Reshaping a nanobody against a bacterial antibiotic biosynthesis monooxygenase

The surface this nanobody covers on a bacterial antibiotic biosynthesis monooxygenase consists mainly of a helix, a beta strand and the loop between them. It offers aromatic side chains to pack against, charged groups to pair with, and exposed backbone for hydrogen bonds. All structures and binding outcomes here are computed, not measured.

Target sequence: MVVVVFRSRLKEGGEAELGKVGMRMYELASAMPGFLSYKDFVAEDGENVSIIEFDSIETVDAWREHPEHREAQRRARTEFFTEYQIQVCTPVRERAFKG

Starting nanobody: EVQLVESGGGLVQAGGSLRLFCAASGFTYDSPPSAWLRQAPGKRREWVADILLTGKTSYADSVKDRFTISRDNAKNTVSLQMNSLKPEDTAIYFCARTRPGNYDRRDRSERNYAYWGQGTQVTVSS

Modelled complex:
């Protein structure tokens, strides 16, 4: 299982356009082989965080190389964000509880 | 305002068939993953079937091979064909859609869904 953590901050006035880009990224990811989950968070200071999970690095790489995803990222880098960071991670240790 | 409206419920004898429909309106984006869930008297709402953006479908074991979920994008509807109905299929049936940016395929619970219809009653007599 691979966890992708995408952090970003918007250019001023970009909230509506980020919503559209985020919707498209969710649609593309959810259609990829190996997709498990996609969840967005907003911190109190305005930072956006997306946590996306895939079953393997191979399926993450297929998503990264998808032409529509590459174009959306290129557009996002040039139009919407003042900063961003992406981390592609494997869990070192896991524990879960469901009540 | 976004709305989901179910129809097609009713009373049917065991072994019979019904087709449920879910009309969607007010949505401004492509068809997100859509699902049917049901709630039997005194029980929690349980997942029945879903259809993904790609058209891929999945079913609960209890309805597999008897129920078919489908989507008509031109009419903005999702339907559930229910064949070989059993008394244990008696429930209120709800259609539901995800909110973009909040979906986990491993979680077959109602918390995946942000938009719901009012529900339609299906009663299967023995």
């Amino acid at each position: 299982m691979v966890v992708v953590v995408f952090r970003s901050r918007l250019k001023e006035g970009g909230e509506a356009e980020l919503g559209k880009v985020g919707m498209r990224m969710y649609e593309l990811a959810s259609a990829m082989p190996g997709f498990l989950s996609y969840k967005d968070f907003v911190a109190e200071d305005g930072e956006n965080v997306s946590i996306i999970e895939f079953d393997s690095i191979e399926t993450v790489d297929a998503w990264r190389e998808h032409p529509e995803h590459r174009e959306a990222q290129r557009r996002a880098r040039t139009e919407f964000f003042t900063e961003y960071q992406i981390q592609v991670c494997t869990p070192v240790r896991e524990r879960a509880f469901k009540g | 305002e976004v709305q989901l409206v179910e129809s097609g419920g009713g009373l049917v004898q065991a072994g019979g068939s019904l087709r449920l429909f879910c009309a969607a309106s007010g949505f401004t984006y492509d068809s997100p993953p859509s699902a049917w869930l049901r709630q039997a008297p005194g029980k929690r709402r349980e997942w029945v079937a879903d259809i993904l953006l790609t058209g891929k479908t999945s079913y609960a074991d209890s309805v597999k091979d008897r129920f078919t979920i489908s989507r008509d994008n031109a009419k903005n509807t999702v339907s559930l064909q229910m064949n070989s109905l059993k008394p244990e299929d008696t429930a209120i049936y709800f259609c539901a859609r995800t909110r973009p940016g909040n979906y986990d395929r491993r979680d077959r619970s109602e918390r995946n869904y942000a938009y719901w219809g009012q529900g339609t009653q299906v009663t299967v007599s023995s």

Residues are numbered sequentially along each chain, not by an antibody scheme. Every mutant is made from the template, the best design so far, and compared with it. Substitutions are always in the binder.

Binder Y103, in the CDR3 loop, rests against target Y26 and F35 and pairs its backbone with target Y38. Is the Y103E mutant a stronger or weaker binder than the template?

Result: Weaker, by prediction. No reliable pose emerges, but a charged carboxylate is probably a poor replacement for a ring among aromatic neighbours.

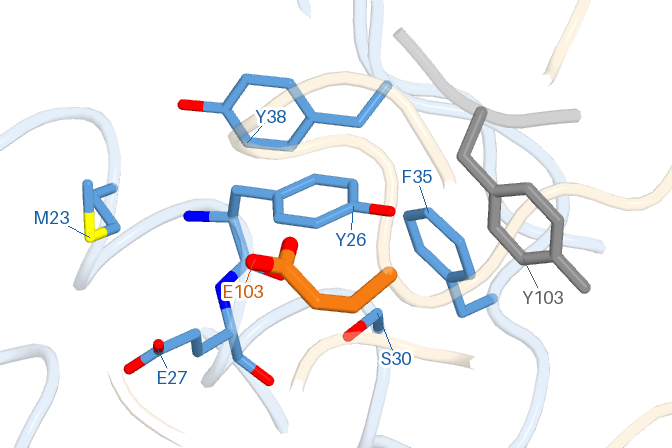
Y103E laid onto the template's pose near target Y26, F35 and Y38, with the old side chain gray, the new one orange and target residues blue. Each close-up shows one of several predicted models, with close polar atoms joined by dashes; a bond that most other predictions lack is treated as absent in the text.

Binder Y29 in CDR1 touches target M23, while G101 and Y103 form backbone hydrogen bonds with target D40 and Y38. Does Y29I/G101L/Y103N bring about stronger binding than the template's?

Result: No, predicted binding weakens. The binder's placement is uncertain. Losing two aromatic rings may cost packing, though no single substitution can be blamed.

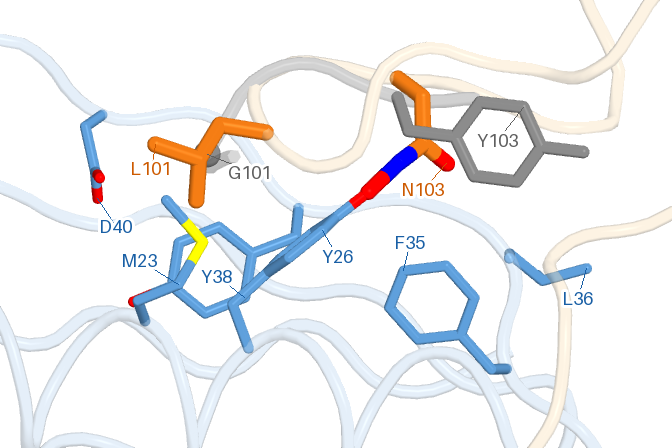
Y103N and G101L beside target Y26, F35, Y38 and D40.

Binder R106 in CDR3 lies against target L36, hydrogen-bonds to S37 and forms a salt bridge with E53. Does R106T do anything to binding at all?

Result: Yes, it weakens it in the model. There is no dependable pose, but threonine is short and neutral, so it presumably gives up the salt bridge.

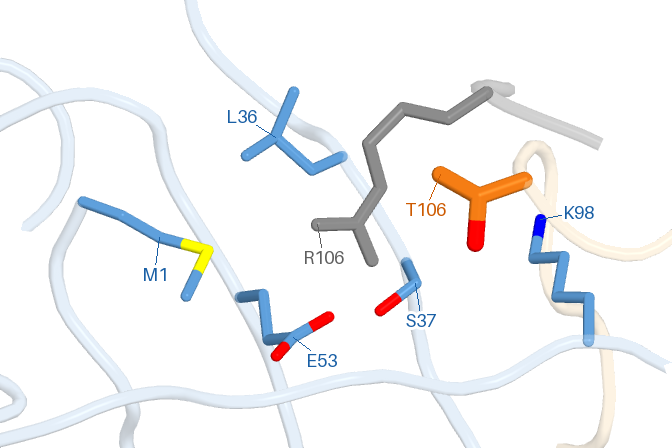
R106T with target L36, S37 and E53.

In CDR3, R99 grazes target Y26, P100 sits on target M23 and Y26, and D104 meets target S37. Is R99K/P100M/D104E a stronger or weaker binder than the template?

Result: Weaker, as modelled. Two of the three substitutions look conservative, but without a trustworthy pose the cause stays open.

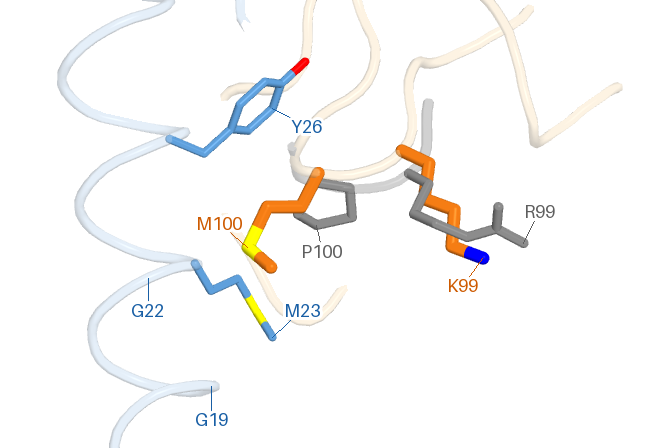
P100M and R99K near target G22, M23 and Y26.

Binder T54 in CDR2 leans on target A31, at the end of the helix. Does T54S bring about stronger binding?

Result: Yes, stronger binding is predicted, and this mutant becomes the template. Serine only brushes target A31 and P33, but binder K56 gains a hydrogen bond to the backbone of target P33, and the binder's own P33 meets target S30. Removing a methyl group may let these neighbours settle closer.

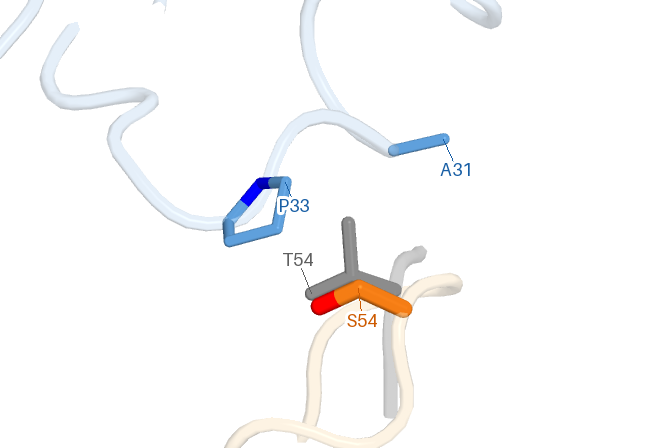
T54S near target A31 and P33, with the old binder laid onto the new pose.

Binder Y103 is the ring first seen against target Y26 and F35. With S54 in place, does Y103E do anything to binding?

Result: Yes, it greatly weakens predicted binding. Again no pose is credible, which reinforces the inference that this aromatic patch does not suit an acid.

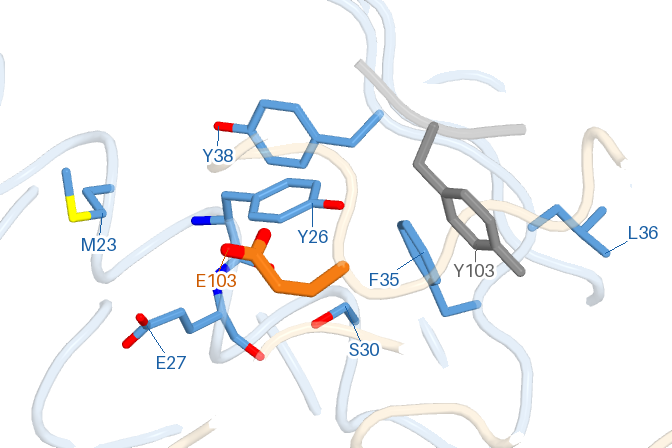
Y103E laid onto the template's pose beside target Y26, F35 and Y38.

In CDR2, L53 contacts target A31 and S54 skims it, while D104 in CDR3 touches target S37. Is L53I/S54W/D104W a stronger or weaker binder than the template?

Result: Far weaker, by prediction. The complex cannot be placed with confidence. Two tryptophans replacing small residues may crowd the interface, but their effects are not separated.

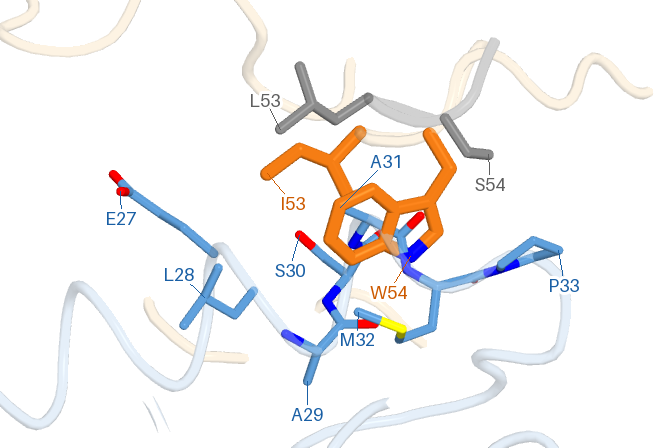
S54W and L53I laid onto the template's pose near target S30, A31 and P33.

Binder D104 sits against target S37, close to the like charge of target E53. Does D104E alone bring about stronger binding?

Result: No, computed binding weakens sharply, and no reliable pose remains. The charge is unchanged, so the extra methylene is the likely problem.

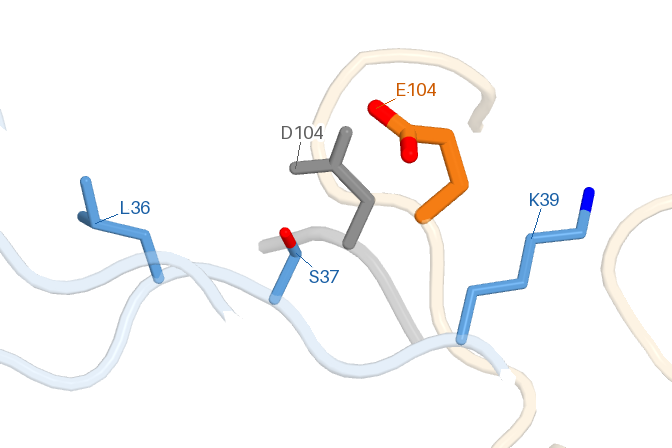
D104E with target L36, S37 and K39.

Binder G101 pairs its backbone with target D40 and has no side chain to offer. Does G101F do anything to binding?

Result: Yes, it strengthens predicted binding and is carried into the template. The backbone bond survives, and the ring nestles against target G22, M23, Y26, Y38 and D40. Filling this space between helix and strand seems to outweigh the losses: binder T98 and Y103 let go of target Y26, and binder P33 leaves target S30.

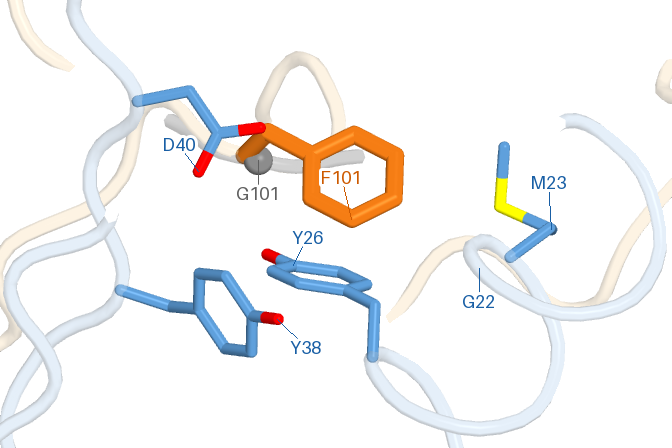
G101F among target G22, M23, Y26, Y38 and D40.

Binder L53 touches target A31, P100 rests on target M23 and Y26, and F101 spans helix and strand. Is L53F/P100Y/F101K a stronger or weaker binder than the template?

Result: Much weaker in the model, with no dependable pose. Lysine would put a charge in a largely nonpolar site, though either new ring could also be responsible.

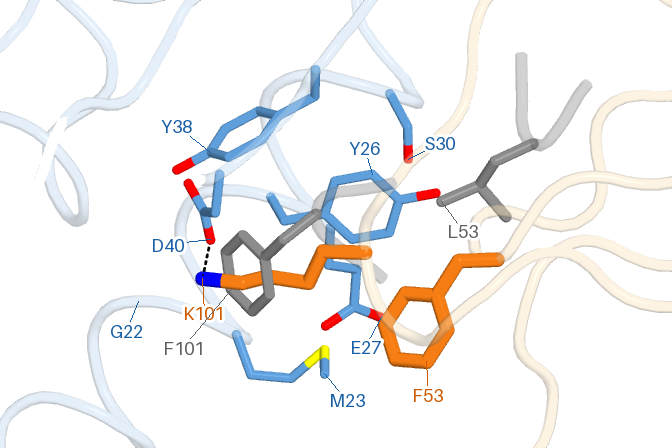
F101K and L53F near target M23, Y26, E27 and Y38.

Binder P32 in CDR1 makes only glancing contact with target Y26 and S30. Does P32M bring about stronger binding?

Result: No, predicted binding roughly matches the template's, so the template stays. Methionine finds no steady partner. Binder S31 gains contact with target E27 while binder D30 loses its hydrogen bond there, perhaps an even trade.

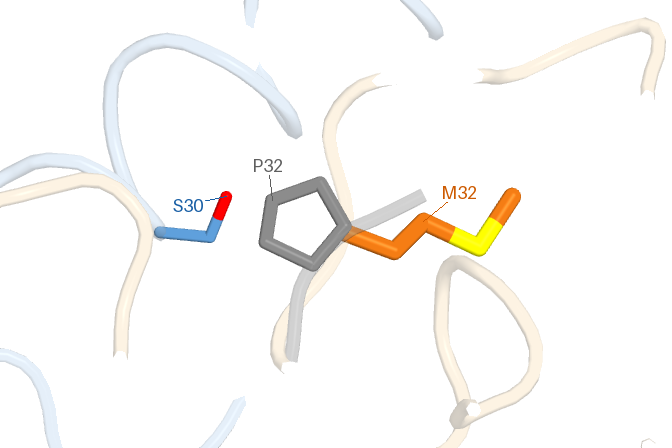
P32M beside target S30.

Binder D104, lying on target S37, still carries a negative charge near target E53. Does D104N, which removes that charge, do anything to binding?

Result: Yes, it weakens it greatly in the prediction. No trustworthy pose explains why. Since glutamate also fails, both the length and the charge of aspartate appear to matter, despite the nearby acid.

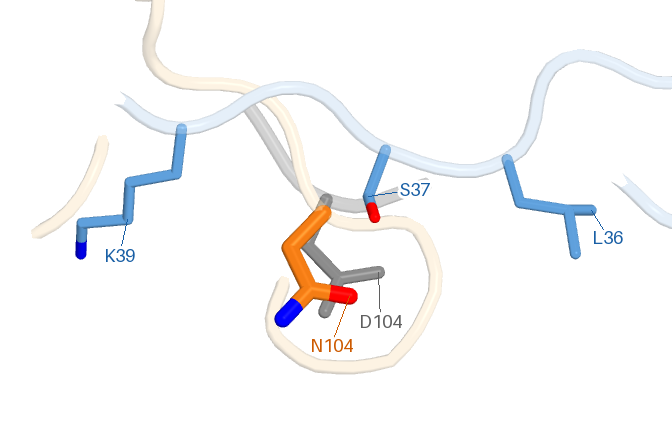
D104N with target L36, S37 and K39.

Binder P100 presses on M23 and Y26 of the target helix. Is P100F a stronger or weaker binder than the template?

Result: Far weaker, as computed. Phenylalanine makes no lasting contact, and binder Y29 and D30 lose their hold on target M23 and E27. Binder L53 moves from target A31 to Y26 and E27, and binder S54 bonds to target S30. Proline's compact, rigid ring probably helps seat the loops.

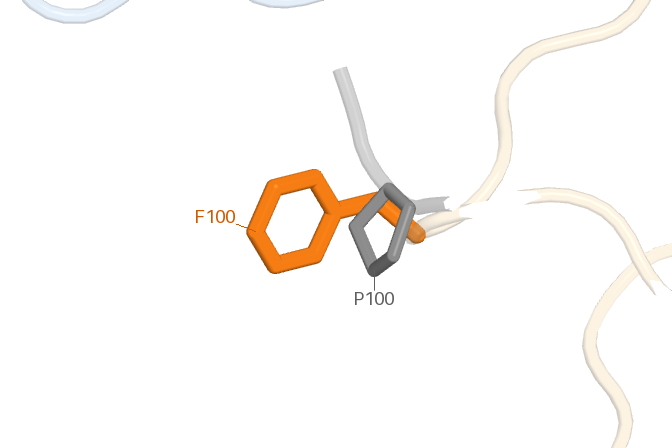
P100F with the old binder laid onto the new pose and no target residue near enough to draw.

Binder D30 has a backbone hydrogen bond with target E27, K56 grazes target P33, and P100 contacts target M23 and Y26. Does D30T/K56W/P100F bring about stronger binding?

Result: No, modelled binding weakens. T30 skims target M23, W56 lies on target P33, and F100 keeps only target M23. Binder N102 trades its backbone bond with target Y38 for contact with K39. The drop is smaller than for P100F alone, so the other substitutions may partly compensate.

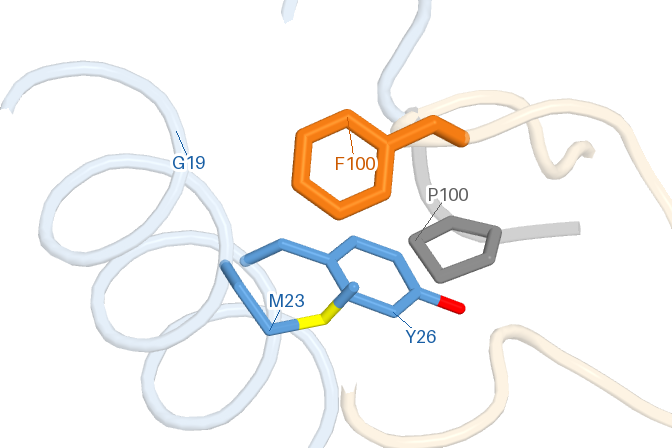
P100F near target G19, M23 and Y26.

Binder F101 fills the space bounded by target G22, M23, Y26, Y38 and D40. Does F101Q do anything to binding?

Result: Yes, it weakens predicted binding. Glutamine keeps the backbone pairing, still touches target Y26 and Y38, and adds hydrogen bonds to target D40 and the G22 backbone, but it loses target M23. Extra polar bonds apparently cannot replace a broad nonpolar ring here.

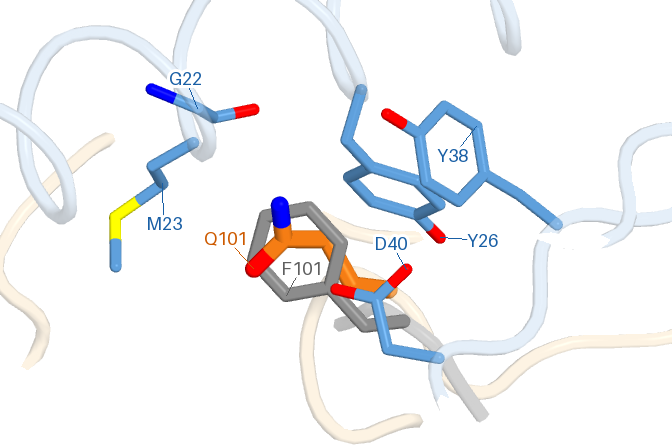
F101Q among target G22, M23, Y26, Y38 and D40.

Binder P32 brushes target Y26 and S30, binder P33 has no steady contact, and N102 pairs its backbone with target Y38. Is P32M/P33A/N102Y a stronger or weaker binder than the template?

Result: Stronger, by prediction, and all three substitutions join the template. Y102 gives up the backbone bond but lies against target K39 and F41, while binder M32 and A33 just reach target Y26. Binder L53 shifts from target A31 to Y26 and E27, and D104 meets target K39. Binder D30 and P100 lose contacts with target E27 and M23. Tyrosine's packing is a plausible cause, and P32M alone is neutral, but N102Y is never tested by itself.

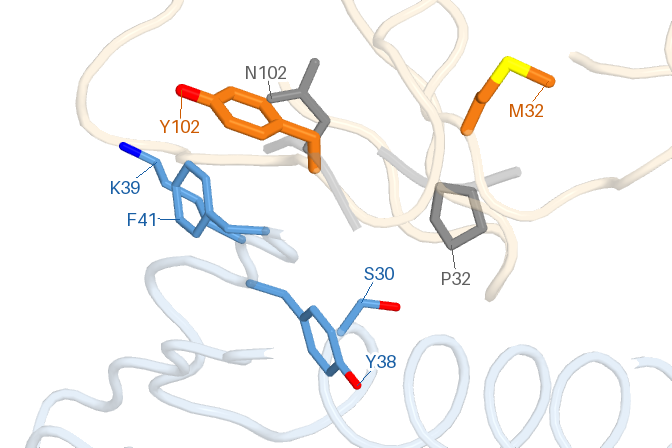
N102Y and P32M with target S30, Y38, K39 and F41.

Binder R105 in CDR3 hydrogen-bonds to the backbone of target F35, and both touches and pairs backbones with target L36. Does R105L bring about stronger binding?

Result: No, predicted binding falls steeply. Leucine keeps the L36 contacts and touches target F35 but loses the hydrogen bond to it. Binder M32 gains contacts with target Y26 and Y38, yet F101 loses both, and Y103 leaves target F35. Arginine may anchor the whole loop.

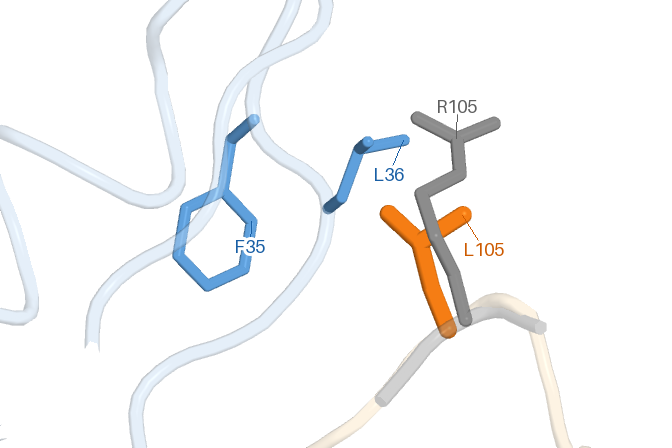
R105L beside target F35 and L36.

Binder L52 in CDR2 lightly touches target Y26, S30 and F35. Does L52Y do anything to binding?

Result: Yes, it greatly weakens it in the model. Tyrosine only grazes target S30. Binder M32 and R105 gain some packing, but L53, S54 and F101 lose theirs with target Y26, A31 and Y38, respectively. The larger ring probably displaces its neighbours.

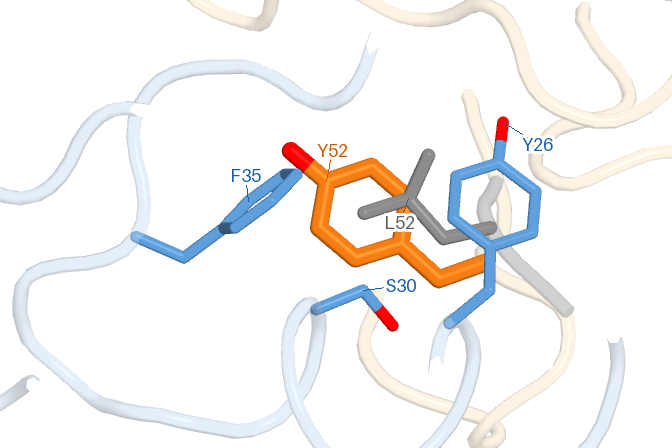
L52Y near target Y26, S30 and F35.

Binder S54 now hydrogen-bonds to target S30 and rests on A31. Is S54T, which restores the starting residue, a stronger or weaker binder than the template?

Result: Weaker, as predicted. Threonine keeps target A31 but loses the hydrogen bond, and binder L53 leaves target Y26. As before, the extra methyl group seems to hinder the fit of CDR2.

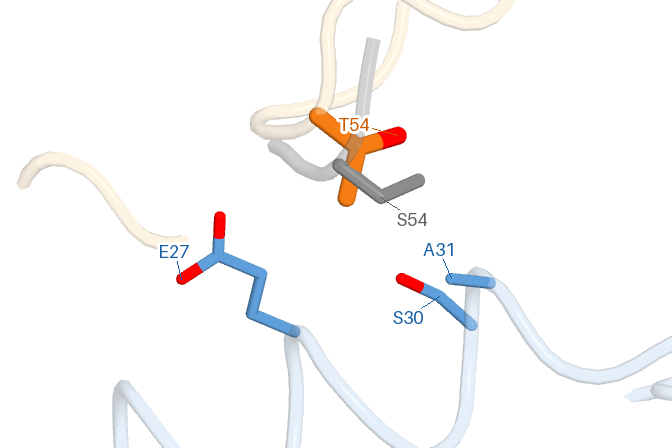
S54T with target E27, S30 and A31.

The best design overall is P32M/P33A/T54S/G101F/N102Y. It is predicted to bind far better than the start, with a confidently modelled interface.

Final nanobody: EVQLVESGGGLVQAGGSLRLFCAASGFTYDSMASAWLRQAPGKRREWVADILLSGKTSYADSVKDRFTISRDNAKNTVSLQMNSLKPEDTAIYFCARTRPFYYDRRDRSERNYAYWGQGTQVTVSS

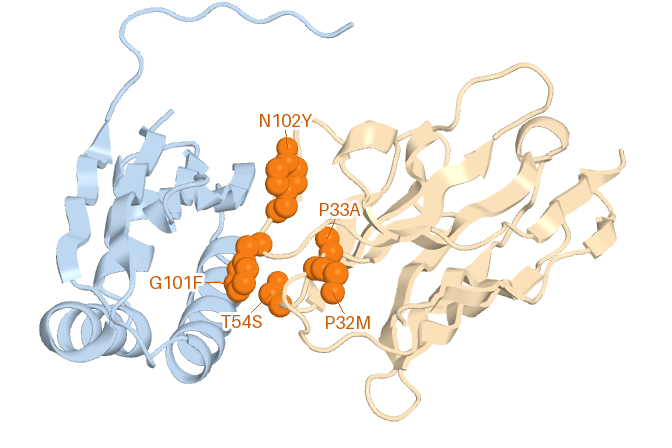
The whole final complex, with the target pale blue, the binder pale orange and side chains that differ from the start as orange spheres.

The predictions favor a CDR3 that pairs its backbone with the target strand and carries three aromatic side chains: F101 between helix and strand, Y102 on target K39 and F41, and Y103 on target F35. Charged residues follow. Binder D104 forms a salt bridge with target K39, R105 bonds to the backbone of target F35, and R106 pairs with target E53. Binder D107 pairs with target K98, although no mutant tests it. Along the target helix, the favored design packs with binder Y29 and L53 and makes hydrogen bonds through K56 and a small serine at position 54.

The predictions disfavor large rings at binder positions 52 and 100, threonine at 54, glutamine at 101 and an acid at 103. They also argue against exchanging R105 or R106 for shorter neutral residues, and against even conservative substitutions of D104.